Client: What surface of the target, an archaeal universal stress protein, does this nanobody cover?

Consultant: A mostly helical patch with an adjoining loop, where hydrophobic side chains lie among acidic and other polar ones. Everything said here about structures and binding is computed, not measured.

Client: The target sequence is: MKILLGVGGSDHSRRALEETADRVRETGDELTVAIFRSEAVEAPLTDIEADVDEVLETHDVTAEVTRVSGHPGGELVTLADQEGYDRLVIGGGTRSPLGKIQLGSVAEFVVLNAETPVTLIR

The starting binder is: DVQLVESGGGLVQPGGSLRLSCAYSGSGYTIFGIDWYRQAPGKERELVAGIELGLLLSADSTNYADSVKGRFTISRDSAKNTVYLQMNSLKPEDTAVYYCNAETFGRYEFYDYWGQGTQVTVSS

The predicted pose of the binder on its target:
């Protein structure tokens, strides 16, 4: 499979990257990591990219790493749907203290707009 | 296509209040942001307040220009597809044409749609 993973620098993004890297190592699927900046995360793209490279190296996975600028949700949808990805993976979906599931704005946008199958990693 | 209908402008004395409304509609596009801009004569159009719409489970997110913080409040009635700008403690400097803007995505493109504007005049 050809997998696109969106990473925005949150703790949920790091977990999503680690789980996806482990799966790709086992399956041999083709992985592209798309790095974006969200309003909730202050880290510059260079720091996020360095974290991604570290995880990929630690998990012994080769993947294309690319930067996404502009509106992250819209750009991820466009990349996934128009570049022939089989799956779009993104971190998201936490439970609030009241038990409600909270999605990040990028994850919600992707779920509403993508034609490519979406996997949310919690 | 996306349509925006502004209302609520008028003449008001300094210290007074007005509530602007922006009714938004459209199909085939995701409307993910509604913003209020204003333009005074001889000045550039400037952002006043914005609201990023929670699309499913997320809460709305609001932002304000420094010049209006504490005086203006942006809010949404999602059942009516309407965004409001409550303007309190109005000053002569707030006199402008106020425009509603919708930030949209559709067919893998982003578009901004603009209302026709509503005049706000703050004068003794």
């Amino acid at each position: 499979m050809k997998i696109l993973l969106g990473v925005g620098g949150s703790d949920h993004s790091r977990r999503a990257l680690e789980e996806t890297a482990d799966r790709v190592r086992e399956t041999g699927d083709e992985l592209t990591v798309a790095i974006f900046r969200s309003e909730a995360v202050e880290a510059p793209l260079t720091d996020i990219e360095a974290d991604v490279d570290e995880v990929l190296e630690t998990h012994d996975v080769t993947a294309e790493v690319t930067r996404v600028s502009g509106h992250p949700g819209g750009e991820l949808v466009t990349l996934a749907d128009q570049e022939g990805y089989d799956r779009l993976v993104i971190g998201g979906g936490t439970r609030s203290p009241l038990g409600k599931i909270q999605l990040g704005s990028v994850a919600e946008f992707v779920v509403l707009n993508a034609e490519t199958p979406v996997t949310l990693i919690r | 296509d996306v349509q925006l209908v502004e209302s609520g402008g008028g003449l008001v004395q300094p210290g007074g209040s007005l509530r602007l409304s922006c009714a938004y509609s459209g199909s085939g596009y995701t409307i993910f942001g509604i913003d209020w801009y204003r333009q005074a004569p001889g000045k550039e159009r400037e952002l006043v307040a914005g609201i990023e719409l929670g699309l499913l489970l997320s809460a709305d997110s609001t932002n304000y220009a420094d010049s209006v913080k504490g005086r203006f409040t942006i809010s949404r009635d999602s059942a009516k597809n309407t965004v409001y700008l409550q303007m309190n403690s109005l000053k002569p400097e707030d006199t402008a044409v106020y425009y509603c803007n919708a930030e949209t995505f559709g067919r893998y493109e982003f578009y901004d749609y603009w209302g026709q504007g509503t005049q706000v005049t703050v004068s003794s």

Consultant: Numbering runs sequentially along each chain, with no antibody scheme. Each round changes the parent, meaning the best binder so far.

Client: Round one makes L57G and S58Q in CDR2, and F110L in CDR3. What do the old residues touch?

Consultant: Leu57 rests on target Leu103, Ser58 hydrogen-bonds to that residue's backbone, and both bond to target Glu108. Phe110 lies against target His71 and Gly74. Predicted binding is sharply reduced, and no reliable pose emerges. Two hydrophobic side chains shrink together, which may matter, but blame cannot be assigned.

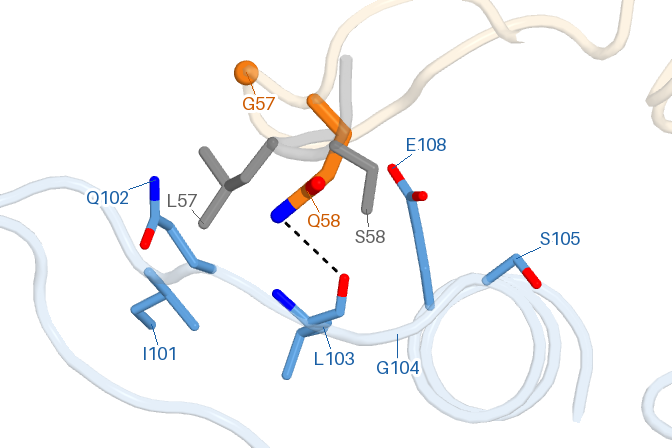
S58Q and L57G near target Leu103 and Glu108, with old side chains gray, new ones orange and target residues blue. Each close-up shows one of several predicted models, with close polar atoms joined by dashes; some don't hold up in repeat predictions, and the text doesn't count them.

Client: What about F32W, L55V and F105V?

Consultant: Phe32 in CDR1 meets target His71 and Phe109. Leu55 covers target Phe109 and Leu112, its backbone bonding to target Glu108, while Phe105 touches target Gly74, Val77, Phe109 and Asn113. Predicted affinity decreases greatly, leaving the placement uncertain. All three border target Phe109, so resizing them could spoil the fit around that ring.

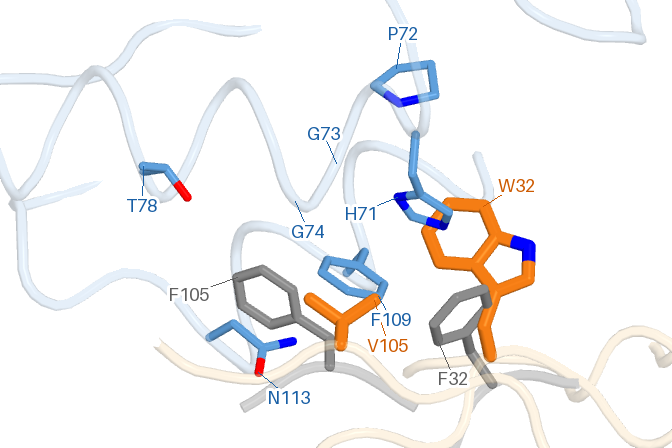
F32W and F105V overlaid on the parent's pose, near target His71, Gly74 and Phe109.

Client: And Y29F, T30I and E109R?

Consultant: Of these, only Thr30 has a steady contact, a hydrogen bond to target Asn113. The combination is predicted to be severely damaging, with no dependable pose. Isoleucine's side chain cannot make that bond, which is one possible cause.

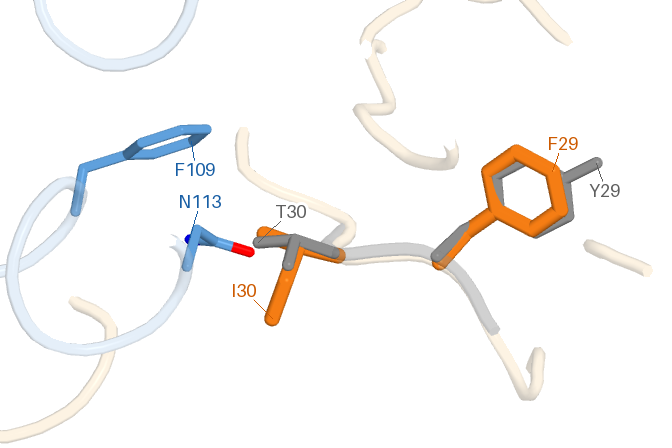
T30I and Y29F near target Phe109 and Asn113.

Client: Round four has T30H, G33R and G54R.

Consultant: Thr30 bonds to target Asn113, Gly33 has no lasting contact, and Gly54 only grazes target Glu108. Predicted affinity increases, and this becomes the parent. His30 keeps the bond and adds packing on target Phe109, Leu112 and Asn113. Arg54 forms a salt bridge with target Glu108, lies along Ser105, and hydrogen-bonds to the backbone of Leu103 and Gly104. Arg33 stays unengaged. Histidine's flat polar ring and arginine's long, positive side chain both seem suited to these sites, though their shares are unresolved.

Nearby, binder Leu56 gains target Val111 and binder Phe110 gains target Phe109. Binder Leu55 leaves that ring, binder Leu57 loses its Glu108 bond, and binder Glu52 no longer sits near the like-charged target Glu39.

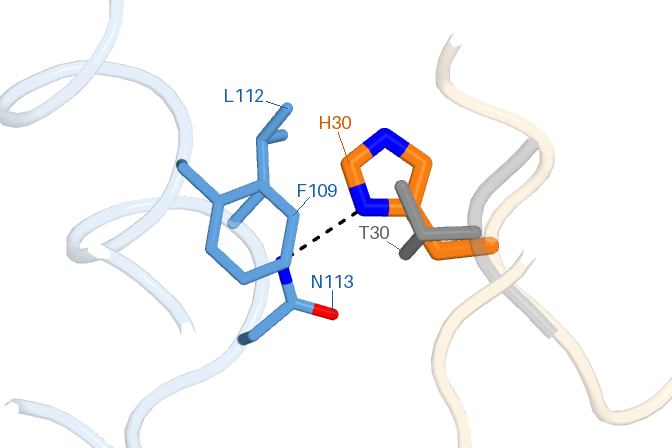
T30H beside target Phe109, Leu112 and Asn113.

Client: How do F32L and Y108E fare?

Consultant: Phe32 contacts target His71 and Phe109. Binder Tyr108 spans target Val77, Thr78, Asp81 and Gln82, hydrogen-bonding to Asp81. The variant is far inferior by the score and has no trustworthy pose. Two rings disappear, and the new glutamate would probably repel target Asp81.

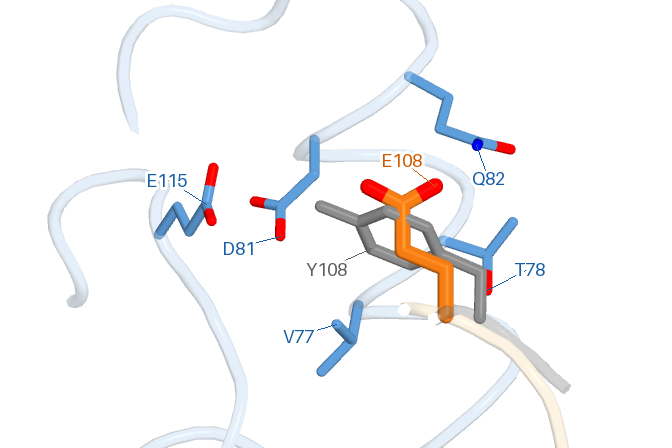
Y108E overlaid on the parent's pose, near target Thr78, Asp81 and Glu115.

Client: Suppose the changes are F32N, S58A and Y108L.

Consultant: They replace the same two rings, plus the serine bonded to target Leu103's backbone. Predicted binding is heavily reduced, with no settled arrangement. No charge is added this time, so lost aromatic surface and hydroxyl groups are likelier causes.

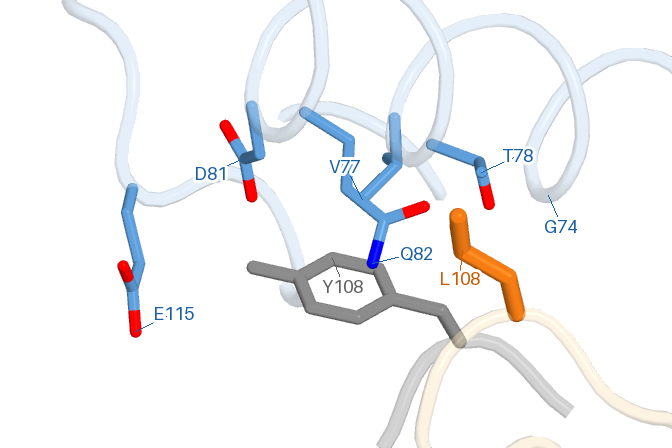
Y108L overlaid on the parent's pose, near target Val77, Thr78 and Asp81.

Client: What does L55Y do alone?

Consultant: Leu55 lies on target Leu112 and bonds through its backbone to target Glu108. The change is predicted to be advantageous and is carried forward. Tyr55 has the same partners, so the contacts leave the gain unexplained. Perhaps the broader ring covers the leucine better.

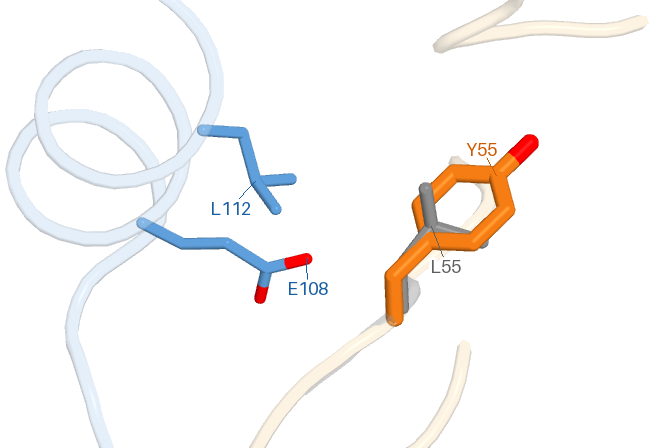
L55Y beside target Glu108 and Leu112.

Client: Round eight pairs F32R with F105W.

Consultant: Both phenylalanines press on target Phe109, with Phe32 also reaching target His71, and Phe105 target Gly74, Val77 and Asn113. Predicted affinity decreases steeply, and the pose is unresolved. Charge may suit this hydrophobic cluster poorly, or tryptophan may crowd it.

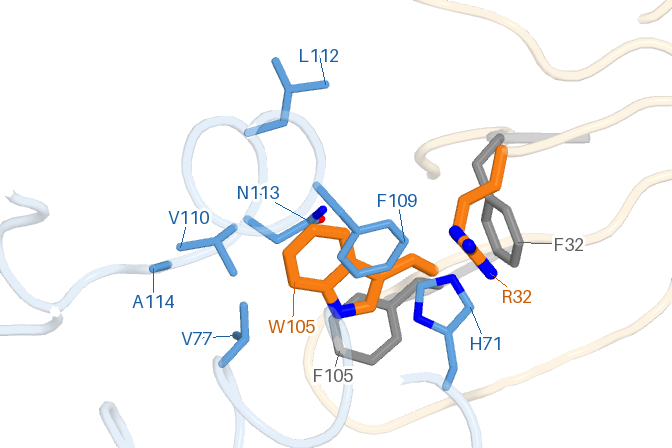
F105W and F32R overlaid on the parent's pose, near target His71, Val77 and Phe109.

Client: And L56Y with F110R?

Consultant: Leu56 nestles against target Leu103, Glu108 and Leu112, with a backbone bond to Glu108. Phe110 covers target His71, Gly74 and Phe109. This pair is predicted to be very damaging, and no convincing complex forms. Tyrosine could be too bulky for the leucine's niche, while arginine puts charge in place of a nonpolar ring.

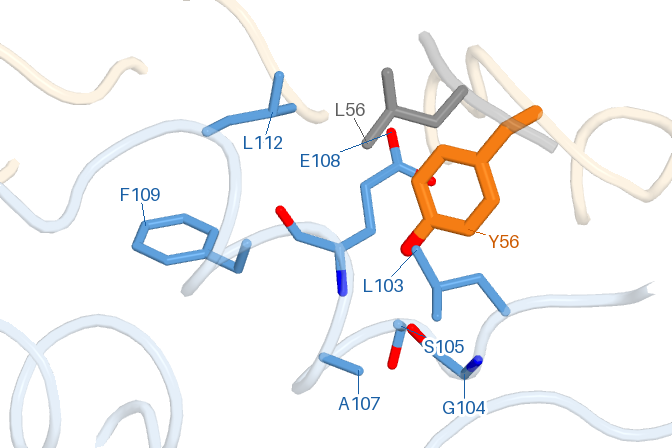
L56Y overlaid on the parent's pose, near target Leu103, Glu108 and Leu112.

Client: What happens with R54G, Y55L and E109R?

Consultant: Arg54 holds target Glu108 and the Leu103 and Gly104 backbone, Tyr55 meets target Glu108 and Leu112, and binder Glu109 has no steady partner. Predicted binding is greatly reduced. Gly54 hardly reaches the target, Leu55 keeps the tyrosine's contacts, and Arg109 finds none. Binder Leu57 and Ser58 gain backbone bonds, but His30 loses its packing. Undoing two changes from earlier gains probably accounts for much of the drop.

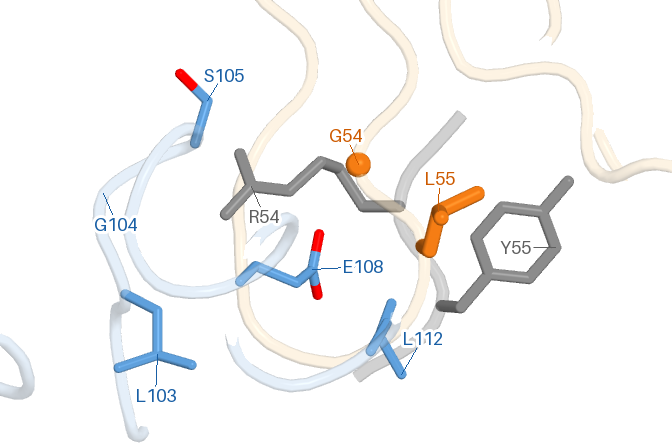
R54G and Y55L near target Leu103, Gly104, Glu108 and Leu112.

Client: Round eleven brings Y55H and F105R.

Consultant: Tyr55 rests on target Leu112, and Phe105 sits among target Gly74, Val77, Phe109 and Asn113. By the score the result is much inferior, with no credible pose. Both replacements are more polar, which plausibly weakens hydrophobic packing.

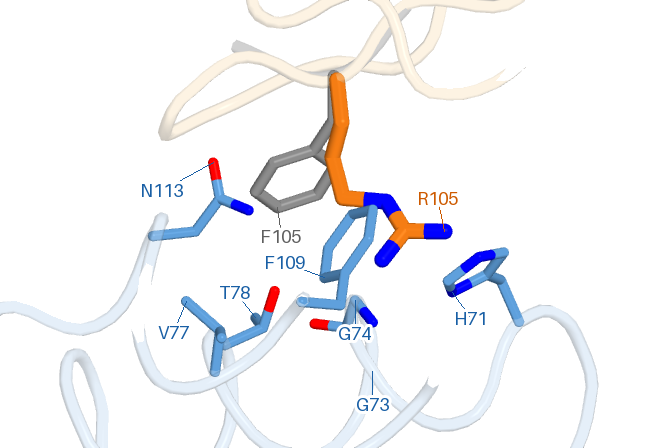
F105R overlaid on the parent's pose, near target Gly74, Val77 and Phe109.

Client: How about F32W, Y55R and L56V?

Consultant: Phe32 touches target His71 and Phe109, while Tyr55 and Leu56 share target Glu108 and Leu112. Predicted affinity decreases drastically, and the binder has no clear placement. Charge and a shorter side chain may leave target Leu112 poorly covered, though the tryptophan could also be responsible.

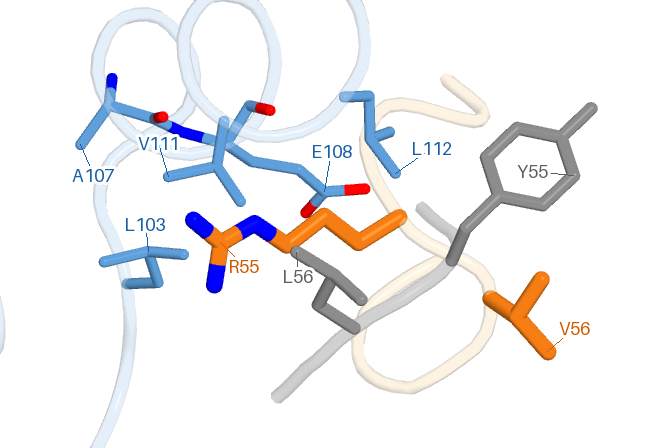
Y55R and L56V overlaid on the parent's pose, near target Glu108, Val111 and Leu112.

Client: And L57N, S58V and Y108F?

Consultant: In this parent Leu57 leans on target Ile101, Ser58 bonds to target Leu103's backbone, and Tyr108 bonds to target Asp81. Predicted binding is strongly reduced, without a reliable pose. A hydrophobic side chain and two hydroxyls go at once, so the tyrosine's hydroxyl is only one suspect.

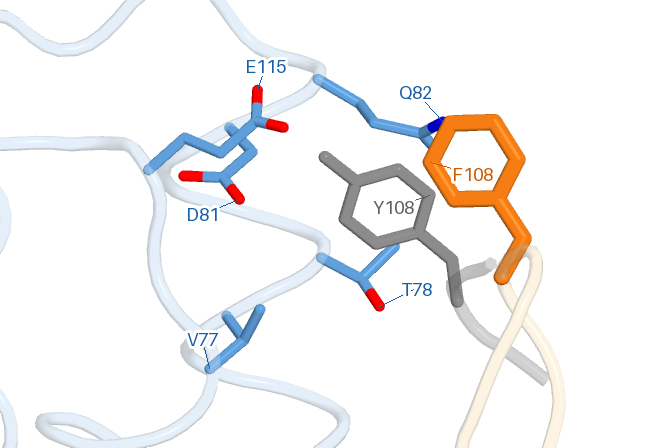
Y108F overlaid on the parent's pose, near target Thr78, Asp81 and Gln82.

Client: Round fourteen is I34M.

Consultant: Ile34 in CDR1 makes no steady contact with the target. Predicted binding is essentially unchanged, and the parent stays. Met34 makes none either, so this hydrophobic swap is probably tolerated because it lies off the interface.

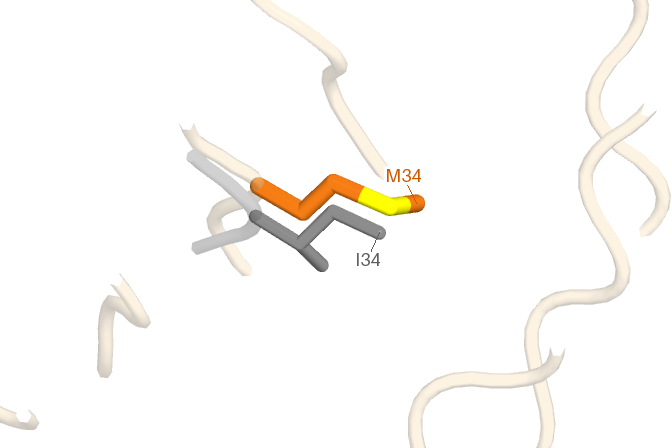
I34M, with no target residue close enough to draw.

Client: What about F110L by itself?

Consultant: Phe110 lies across target His71, Gly74 and Phe109. This single change is predicted to be highly damaging, leaving no dependable pose. Leucine is hydrophobic too, so shape seems to matter: a flat ring can lie close over a glycine and meet neighbouring rings. This change may also have contributed in round one.

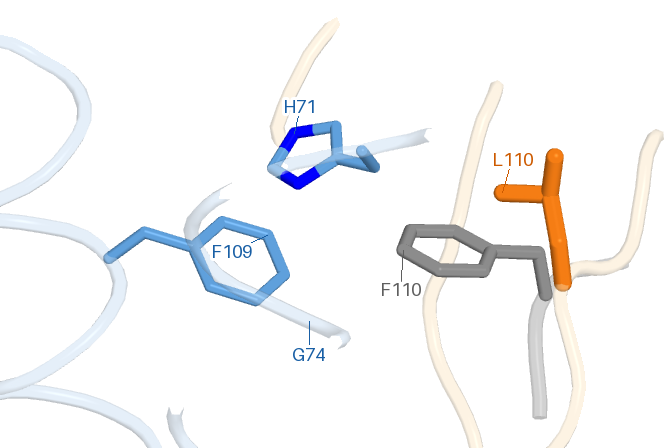
F110L overlaid on the parent's pose, near target His71, Gly74 and Phe109.

Client: And Y108K with F110Y?

Consultant: Tyr108 covers target Val77, Thr78, Asp81 and Gln82, and Phe110 covers target His71, Gly74 and Phe109. Predicted affinity decreases. Lys108 forms salt bridges with target Asp81 and Glu115 but packs only on Asp81. Tyr110 hydrogen-bonds to target His71 and the His71 and Gly74 backbone, yet loses Phe109. The new polar contacts apparently fail to repay the lost packing.

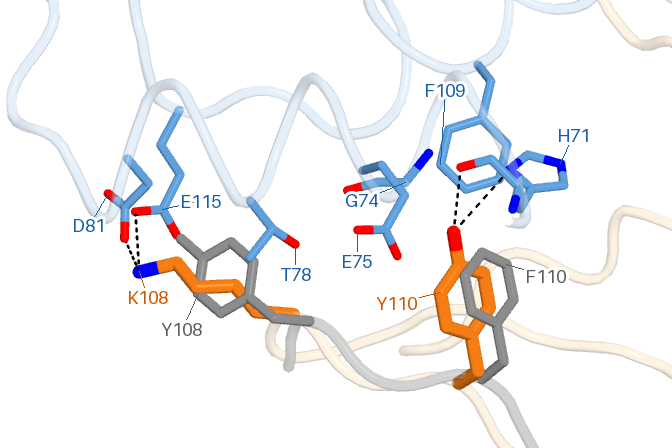
Y108K and F110Y near target His71, Gly74, Asp81 and Glu115.

Client: Round seventeen combines G106Y and E109R.

Consultant: Neither of these CDR3 residues holds a steady target contact. The variant is superior by the score and becomes the parent. The new residues make no lasting contacts either, and binder Leu56 loses its backbone bond to target Glu108, so contacts do not explain the gain. Tyrosine might stiffen the loop, or arginine might complement the target's acidity. E109R also appeared in two losing variants, and neither change is isolated.

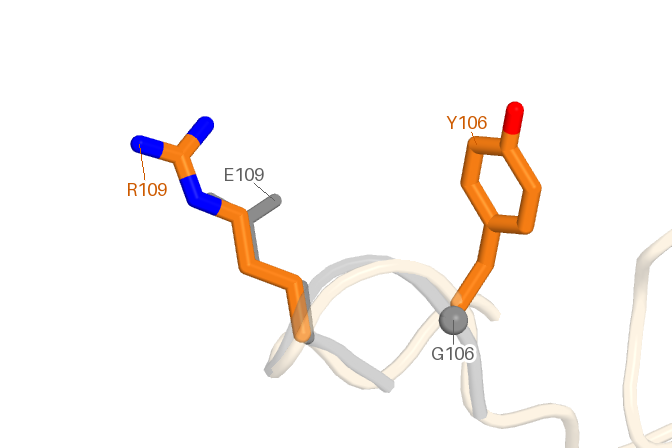
G106Y and E109R, with no target residue near enough to show.

Client: What does R54G do alone?

Consultant: Arg54 pairs with target Glu108, lies against Ser105 and bonds to the Leu103 and Gly104 backbone. Predicted binding is reduced, so the arginine stays. Gly54 merely brushes target Glu108. Binder Leu56 and Leu57 pick up backbone bonds, but Leu56 loses target Val111 and binder Phe110 loses target Phe109. This isolates the arginine's value, which likely includes positioning other residues as well as its own bonds.

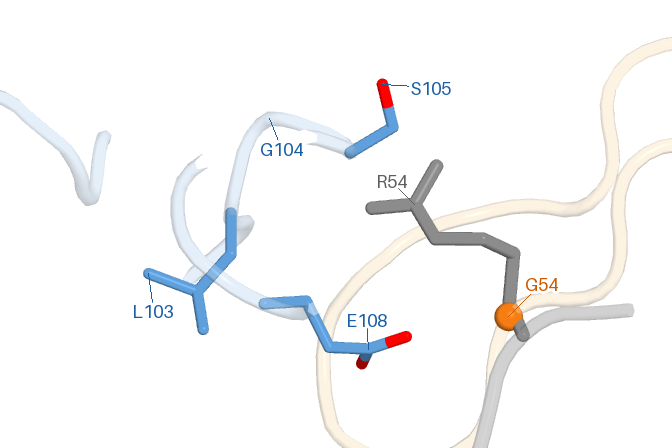
R54G near target Leu103, Gly104, Ser105 and Glu108.

Client: Which design is best overall?

Consultant: The round seventeen design, carrying T30H, G33R, G54R, L55Y, G106Y and E109R. It is far superior to the start by the score, and its interface is predicted with confidence.

Its sequence is: DVQLVESGGGLVQPGGSLRLSCAYSGSGYHIFRIDWYRQAPGKERELVAGIELRYLLSADSTNYADSVKGRFTISRDSAKNTVYLQMNSLKPEDTAVYYCNAETFYRYRFYDYWGQGTQVTVSS

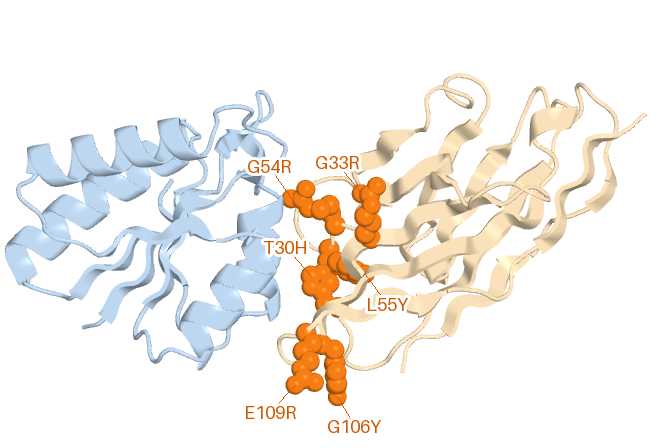
The final complex, with the target pale blue, the binder pale orange and side chains that differ from the start as orange spheres.

Client: So what does this target want from a binder?

Consultant: The predictions favor aromatic rings around target Phe109, supplied by binder His30, Phe32, Phe105 and Phe110, with the histidine also bonding to target Asn113. They favor arginine at binder position 54, facing target Glu108 and the adjacent loop backbone. Binder Tyr55 and Leu56 cover target Leu112, Leu57 and Ser58 hold the edge at target Ile101 and Leu103, and Tyr108 provides both packing and a hydrogen bond at target Asp81.

The evidence is clearest for Arg54, Tyr55 and Phe110, each changed alone; the other preferences rest on grouped changes. The predictions argue against shrinking the rings, putting charge into the hydrophobic cluster, placing an acid beside target Asp81, or trading broad packing for extra polar bonds.